Client: The target is adenylosuccinate lyase from Rhodobacterales: MFMRKMAQSTELTHGMAQRLGYDLAEATQRNPEGQAIAFRAAVMRCTQCRQQEDCKQLQACNDRLDQAPDYCRNTWL

The starting nanobody is: QVQLQESGGGLVQAGGSLRLSCTTSGFTSSIDAISWFRQAPGEEREFVGAILSLLDLTDYADSVKGRFTISRDNAKNTFYLQMNSLKTEDTAVYYCAAFSVSLTLSGRAILDAYWGQGTQVTVSS

Co-folded model of the target and the binder:
């Protein structure tokens, strides 16, 4: 359970950033250490989300999103 | 080289207590989560509990809530599993695992997992 939770949280956090148009590569190249800390914290917040399956389906059905869903614990938007 | 080393396992009577240690070394970046797992003979590895370093939060399996506590000592690079009110069904090999999340310069996300060798806990009636 927890190992899958960590993996899914990493994937969902990364996938949401992409769908919202956040350029992780550019941000990381500009500030590698700062972006790593921010991303790690975002993944940890995602592990506390109670609606990861809804998030997974939302991402499966949408290549782009204008905003994160209301239940998303991340505020990077 | 990254290593995790469990210690503190042994034989204990039901109702007793035991503290396991997980000492970490060789990590060049922060550990994002430390988790304890256990595996009894013929069973799949079971989640016991975790501590999330950046959020300073703990989470436990329902079967151990109120009896087990995870804590840390940053000065010693050590994480603990305090096990109280032990039951015979707690008999298992206990593993610690460390998880690190990172981004590559190309923006790709990576999750790395590291495992200890395990320590035997046997609870006799």
């Amino acid at each position: 359970m927890f190992m899958r939770k960590m993996a899914q949280s990493t994937e969902l956090t990364h996938g949401m950033a992409q769908r919202l148009g956040y350029d992780l590569a550019e941000a990381t190249q500009r500030n590698p250490e700062g972006q790593a800390i921010a991303f790690r914290a975002a993944v940890m917040r995602c592990t506390q989300c109670r609606q990861q399956e809804d998030c997974k389906q939302l991402q499966a059905c949408n290549d782009r999103l204008d905003q994160a869903p209301d239940y998303c614990r991340n505020t990077w938007l | 080289q990254v290593q995790l080393q469990e210690s503190g396992g042994g034989l204990v009577q039901a109702g007793g207590s035991l503290r396991l240690s997980c000492t970490t070394s060789g990590f060049t970046s922060s550990i994002d989560a430390i988790s304890w797992f256990r595996q009894a003979p013929g069973e799949e590895r079971e989640f016991v509990g975790a501590i999330l370093s950046l959020l300073d939060l703990t989470d436990y399996a329902d079967s151990v809530k109120g009896r087990f506590t995870i804590s840390r000592d940053n000065a010693k690079n050590t994480f603990y599993l305090q096990m109280n009110s032990l039951k015979t069904e707690d008999t298992a090999v206990y593993y610690c695992a460390a998880f690190s999340v990172s981004l590559t310069l190309s923006g790709r996300a990576i999750l790395d997992a590291y495992w200890g060798q395990g320590t035997q806990v046997t609870v006799s009636s």

Consultant: Every structure and every change in binding here comes from a computational model that assesses predicted interfaces, with nothing measured.

Client: Numbering sequentially along each chain, what does the binder variant p.Leu54Ile/p.Val101Lys do?

Consultant: It comes out far behind the starting design in the prediction. Originally, Leu54 in CDR2 rests on target Arg40, Ala41 and Met44, and Val101 in CDR3 on target Phe39, Arg40 and Val43. The variant cannot be placed reliably. A lysine in a greasy patch beside an arginine is the likelier culprit, though the mutations are not separated.

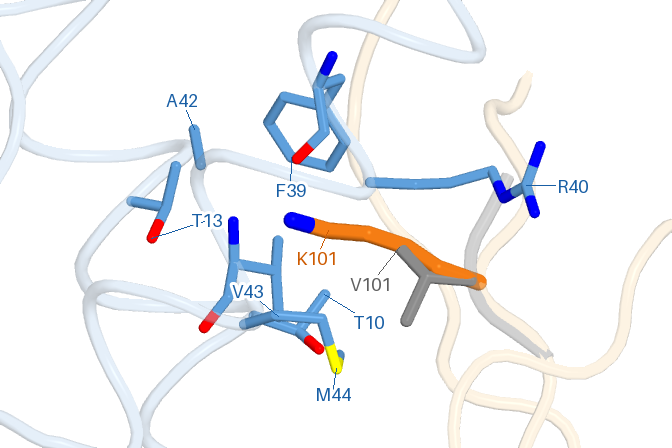
Binder p.Val101Lys, overlaid on the earlier pose, with the old side chain gray, the new one orange and target residues including Phe39, Arg40 and Val43 blue. The close-ups each come from a single predicted structure, whose polar contacts are dashed; the text follows the consensus of the predictions, so the two can differ.

Client: How about p.Leu52Tyr in CDR2?

Consultant: The prediction puts it level with the start, which remains the incumbent. Leucine touches target Phe2, Met44 and Gln48; tyrosine keeps Phe2 and trades the others for Thr47. Binder Leu54 and Leu55 also lose some packing, so the ring seems to rearrange contacts without a net gain.

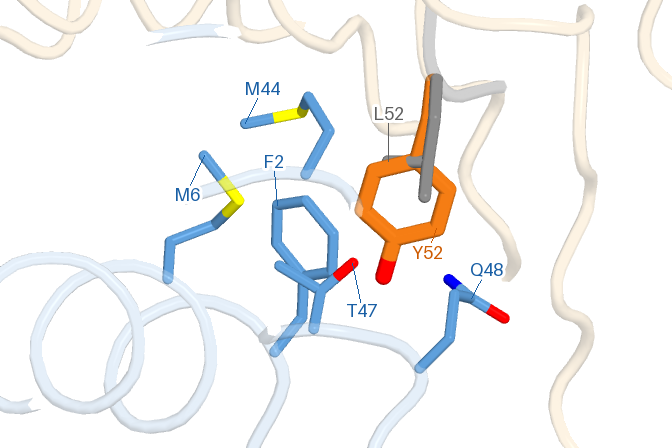
Binder p.Leu52Tyr with target Phe2, Met44, Thr47 and Gln48.

Client: And p.Leu54Gln?

Consultant: This also comes out level and is not kept. Glutamine stays against target Arg40 and replaces leucine's packing on Ala41 and Met44 with a hydrogen bond to the Ala41 backbone. That bond may offset the lost hydrophobic contact.

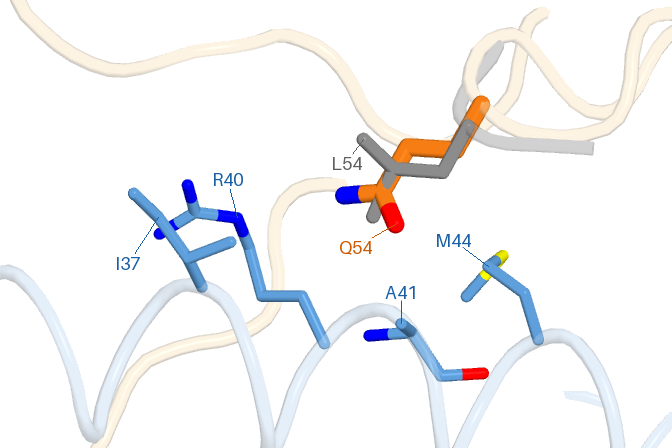
Binder p.Leu54Gln beside target Arg40, Ala41 and Met44.

Client: What happens with p.Phe99Trp/p.Leu103Ile, both in CDR3?

Consultant: The pair comes out ahead in the prediction and becomes the incumbent. Trp99 retains target Phe2 and Met3, though not Met6, while Ile103 adds target Gln35 to Leu24 and Phe39. Elsewhere, binder Phe37 reaches target Met3, binder Leu105 reaches target Thr28, and binder Leu55 moves from target Arg45 to Gln48. Reshaping these side chains while keeping them hydrophobic may improve the fit, but neither earns the credit alone.

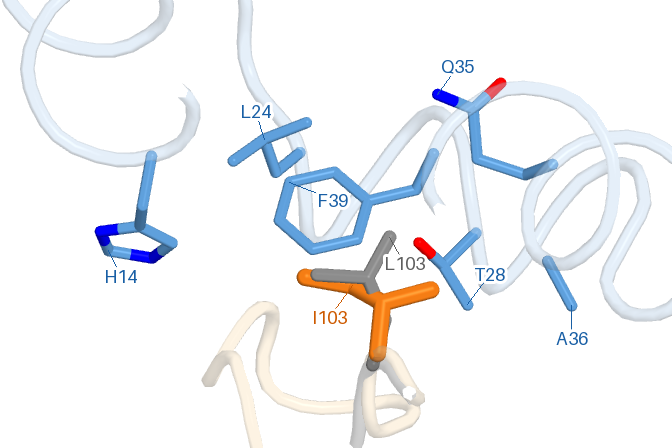
Binder p.Leu103Ile among target Leu24, Gln35 and Phe39.

Client: Does p.Ala109Ser change anything on that background?

Consultant: It ties in the prediction, so alanine stays. Either residue at this CDR3 position lies against target His14 and Phe39, and the added hydroxyl finds no new partner.

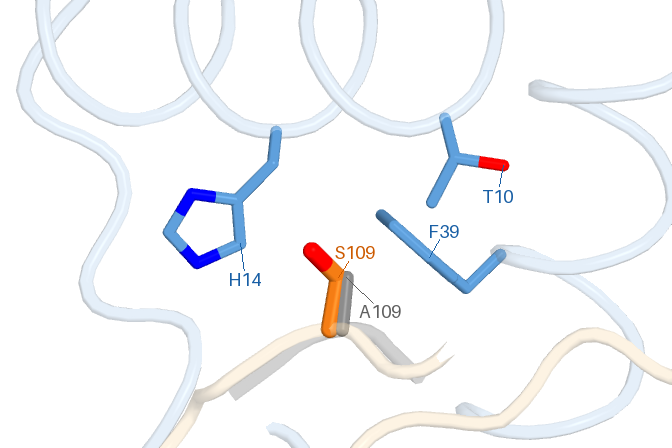
Binder p.Ala109Ser near target Thr10, His14 and Phe39.

Client: Where does p.Leu55Tyr/p.Val101Leu land?

Consultant: Behind the incumbent in the prediction. In CDR2, Leu55 leans on target Met44 and Gln48, whereas tyrosine finds no lasting contact. Leu101 keeps target Arg40 and Val43 but exchanges Phe39 for Thr10, and binder Trp115 loses target Met3. Both replacements are larger, which suggests that extra bulk fits poorly in at least one place.

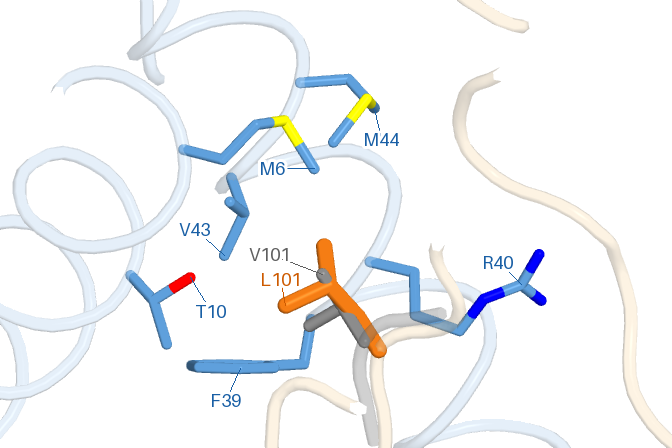
Binder p.Val101Leu with target Thr10, Phe39, Arg40 and Val43.

Client: What about p.Ser106Val/p.Gly107Ile in CDR3?

Consultant: That variant comes out far behind in the prediction. Ser106 only grazes target Ala25, and valine makes no stable contact. Ile107 preserves glycine's backbone hydrogen bond to target His14 and adds packing against His14, Leu24 and Ala25. However, binder Leu105 loses target Thr28 and its backbone bond to Gln29, and binder Leu55 loses target Gln48. Branched residues may deny the loop a shape that serine and glycine allow.

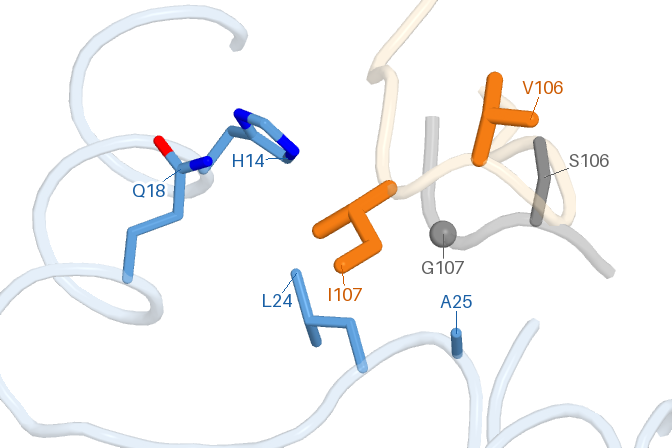
Binder p.Ser106Val/p.Gly107Ile beside target His14, Leu24 and Ala25.

Client: How does p.Ser30Gln/p.Ile103Ser fare?

Consultant: The prediction leaves it far behind. In the incumbent, Ser30 of CDR1 hydrogen-bonds to target Arg40, and Ile103 covers target Leu24, Gln35 and Phe39. The variant has no dependable pose. Serine is probably too small and polar for that largely hydrophobic patch, although the longer glutamine could also disturb the bond to the arginine.

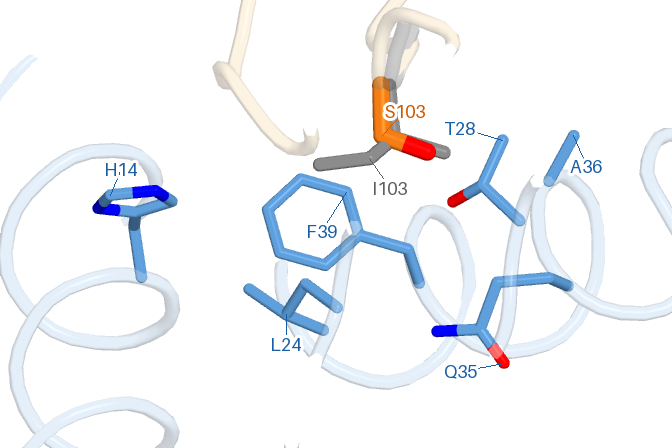
Binder p.Ile103Ser with target Leu24, Gln35 and Phe39.

Client: And p.Ala109Gln?

Consultant: It comes out even with the incumbent and is not carried forward. Glutamine keeps target His14 and Phe39, reaches Thr10 and Glu11, and hydrogen-bonds to Glu11 and His14. Among other shifts, binder Ile103 loses target Leu24. The new bonds may only repay the cost of stripping water from polar groups.

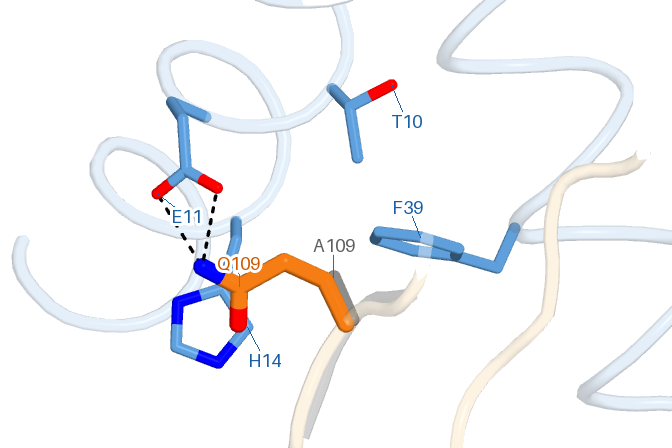
Binder p.Ala109Gln among target Thr10, Glu11, His14 and Phe39.

Client: What comes of p.Leu52Ser/p.Ser102Thr?

Consultant: This pair falls behind in the prediction. Leu52 touches target Phe2 in the incumbent, while serine touches Met44 instead. Binder Leu54 and Leu55 let go of target Met44 and Gln48, respectively. In CDR3, Ser102 merely brushes target Phe39 and threonine has no consistent partner, so thinner packing in CDR2 is the more plausible cause.

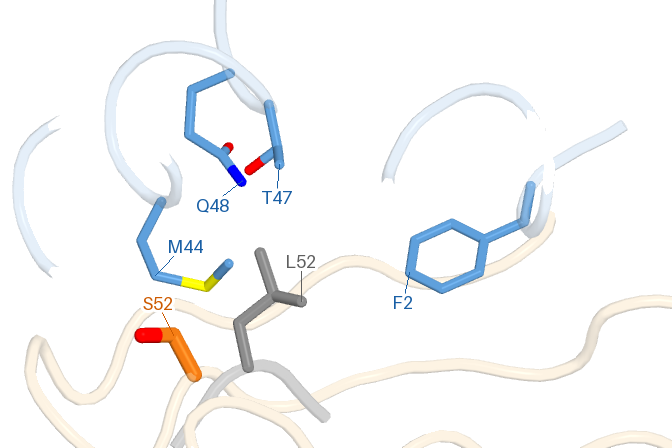
Binder p.Leu52Ser near target Phe2, Met44 and Gln48.

Client: Suppose the mutations are p.Leu54Asp/p.Thr104Tyr?

Consultant: Then the design comes out behind in the prediction. Asp54 gives up leucine's hold on target Arg40 and Met44 and forms no salt bridge despite the nearby arginine. CDR3 position 104 skims target Thr28 with either residue. A short, charged side chain seems a poor substitute for leucine's packing, though the tyrosine could contribute.

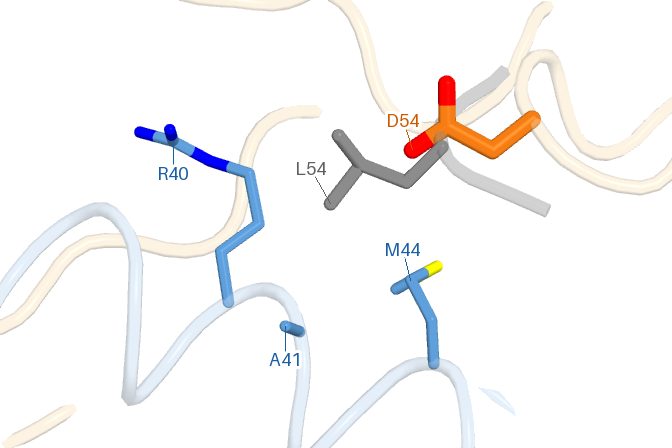
Binder p.Leu54Asp beside target Arg40, Ala41 and Met44.

Client: What is the result for p.Ser35Trp/p.Ser102Tyr?

Consultant: In the prediction it ends up far behind. Trp35 in CDR1 touches target Phe2, as serine already does, and position 102 stays marginal, grazing target Arg40 rather than Phe39. Binder Leu52 gains target Met44, but binder Asp32, Phe37 and Leu105 lose target Met44, Met3 and Pro32, respectively. Such scattered losses suggest that a large ring nudges the partners out of register.

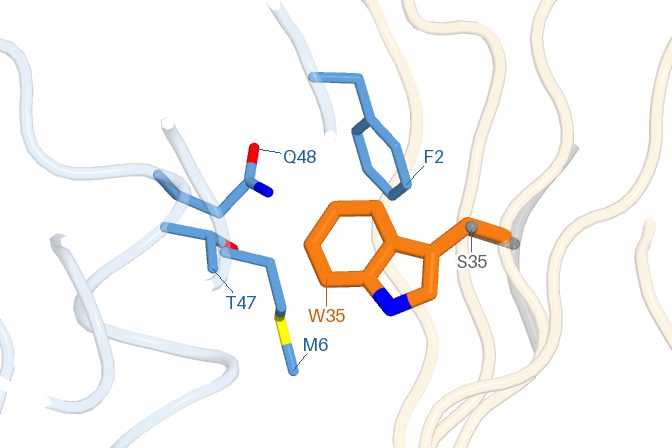
Binder p.Ser35Trp near target Phe2 and Met6, with the old binder overlaid on the new pose.

Client: How does p.Leu52Tyr/p.Leu54Ile compare?

Consultant: It comes out ahead in the prediction, and both mutations join Trp99 and Ile103 in the incumbent. Tyr52 adds target Met6 and Thr47 to Phe2. Ile54 keeps target Met44 and exchanges Arg40 for Arg45 and Gln48. Binder Asp59 gains a salt bridge to target Lys5 and binder Phe37 reaches target Phe2, although binder Leu55 loses target Gln48. Tyrosine alone is neutral in the starting design, so the gain may come from isoleucine or depend on the combination.

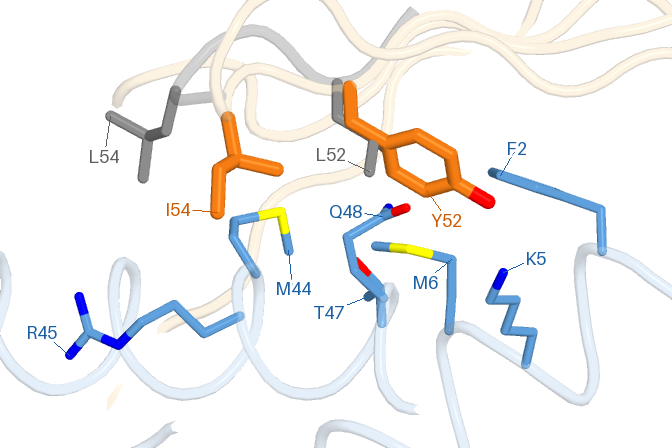
Binder p.Leu52Tyr/p.Leu54Ile with target Phe2, Met6, Met44, Arg45, Thr47 and Gln48.

Client: And p.Ser53Tyr/p.Leu111Ile?

Consultant: The prediction places it far behind the new incumbent. Ser53 in CDR2 hardly reaches target Met44, and tyrosine settles on nothing. In CDR3, Ile111 meets target Met6 and Ala7 just as leucine does. Packing around CDR2 shifts, and the salt bridge to target Lys5 disappears. The damage may be indirect, since the mutated residues' own contacts do not explain it.

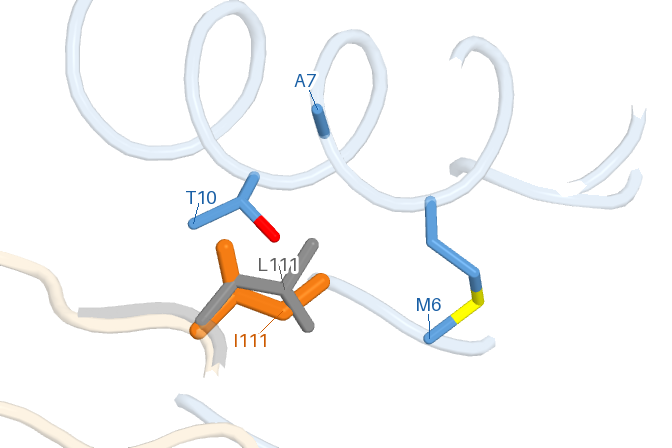
Binder p.Leu111Ile beside target Met6, Ala7 and Thr10.

Client: What does p.Ala33Val do in CDR1?

Consultant: Valine comes out ahead in the prediction and enters the incumbent. It keeps alanine's contacts with target Phe2 and Met6 and extends to Met44. Binder Ile54 shifts from target Arg45 to Arg40 and Ala41, binder Leu55 picks up target Met44, and binder Tyr52 leaves target Phe2 and Met6. This mutation stands alone, so the gain is its own, probably because the added methyl groups fill a hydrophobic gap.

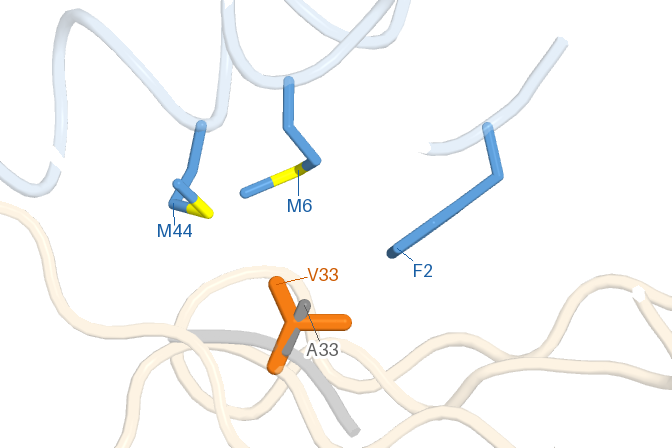
Binder p.Ala33Val among target Phe2, Met6 and Met44.

Client: How about p.Trp99Asp/p.Ile103Leu?

Consultant: That pair drops far behind in the prediction. The incumbent's Trp99 lies against target Phe2, Met3 and Met6, and its Ile103 against target Leu24, Gln35 and Phe39. No trustworthy arrangement emerges for the variant. Since the starting design accommodates Leu103, suspicion falls on putting a charge where an aromatic ring meets nonpolar side chains.

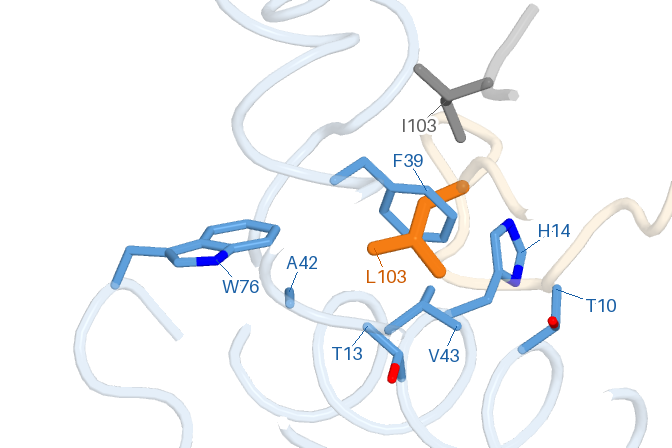
Binder p.Ile103Leu, overlaid on the earlier pose, with target His14, Phe39 and Val43.

Client: Where does p.Asp32Lys/p.Val101Met stand?

Consultant: It comes out far behind the incumbent in the prediction. Asp32 in CDR1 normally forms a salt bridge with target Arg40 and touches Met44, while Val101 nestles against target Phe39, Arg40 and Val43. The variant's placement is too uncertain to assign contacts. Lysine would be expected to repel the arginine, and methionine may be too long for valine's space.

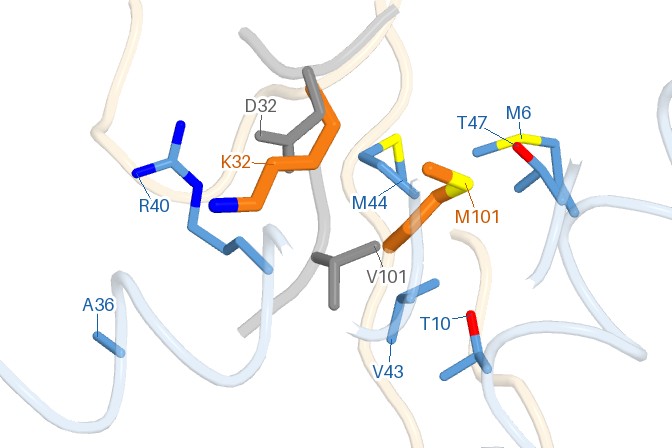
Binder p.Asp32Lys/p.Val101Met, overlaid on the earlier pose, with target Arg40, Val43 and Met44.

Client: What happens with p.Val33Ala/p.Tyr52Arg?

Consultant: The variant comes out behind in the prediction. Ala33 loses target Met44. Tyr52, which in the incumbent hydrogen-bonds to target Lys5 and rests on Thr47, gives way to an arginine that touches Met44 and bonds to the side chain and backbone of Thr47. Binder Ile54 moves from target Arg40 and Ala41 to Arg45, and binder Phe37 loses target Phe2. Undoing the favorable valine may be explanation enough, leaving arginine's effect uncertain.

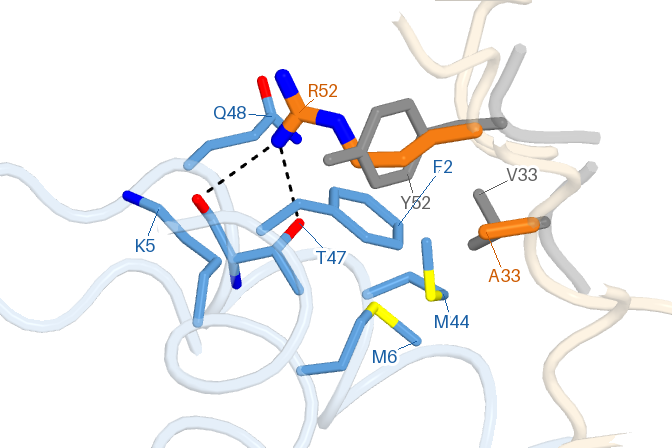
Binder p.Val33Ala/p.Tyr52Arg near target Phe2, Lys5, Met44 and Thr47.

Client: Which design is best overall?

Consultant: The one carrying p.Ala33Val/p.Leu52Tyr/p.Leu54Ile/p.Phe99Trp/p.Leu103Ile comes out far ahead of the start in the prediction, with a confidently modelled interface. Its sequence is: QVQLQESGGGLVQAGGSLRLSCTTSGFTSSIDVISWFRQAPGEEREFVGAIYSILDLTDYADSVKGRFTISRDNAKNTFYLQMNSLKTEDTAVYYCAAWSVSITLSGRAILDAYWGQGTQVTVSS

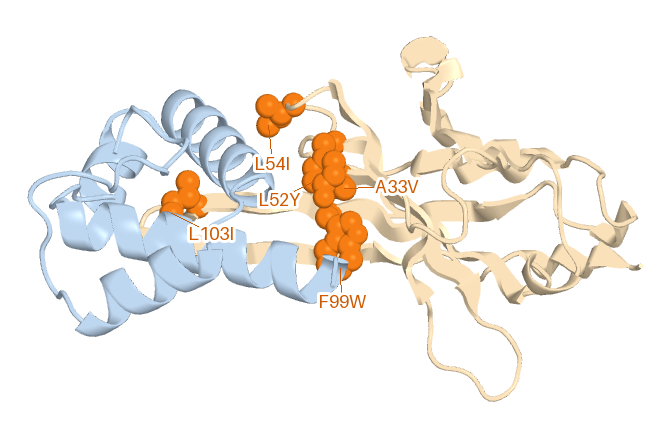
The whole final complex, with the target pale blue, the binder pale orange and side chains that differ from the start as orange spheres.

Client: So what does this target want from a binder?

Consultant: The predictions favor closely fitted hydrophobic side chains across its helices. Around target Phe2, Met3 and Met6, that means an aromatic residue at binder position 99 and valine at 33, supported by Leu111 and framework Phe37, Phe47 and Trp115. Around target Phe39, they favor compact binder Val101 and Ile103. Binder Ile54 and Leu55 cover target Met44, with binder Tyr52 alongside on target Thr47.

The favored design also retains polar anchors: binder Asp32 pairs with target Arg40, and the backbones of binder Leu105 and Gly107 bond to target Gln29 and His14. Binder position 109 accepts alanine, serine or glutamine about equally.

The cautions are less certain, because they rest on paired mutations. In the binder, the predictions favor avoiding charge at 99 and 101, lysine at 32, aspartate at 54, serine at 52 or 103, and added bulk at 35, 53, 55, 101, 106 and 107. They lean toward modest changes of hydrophobic shape that preserve the anchors, and extra contacts alone do not put a variant ahead.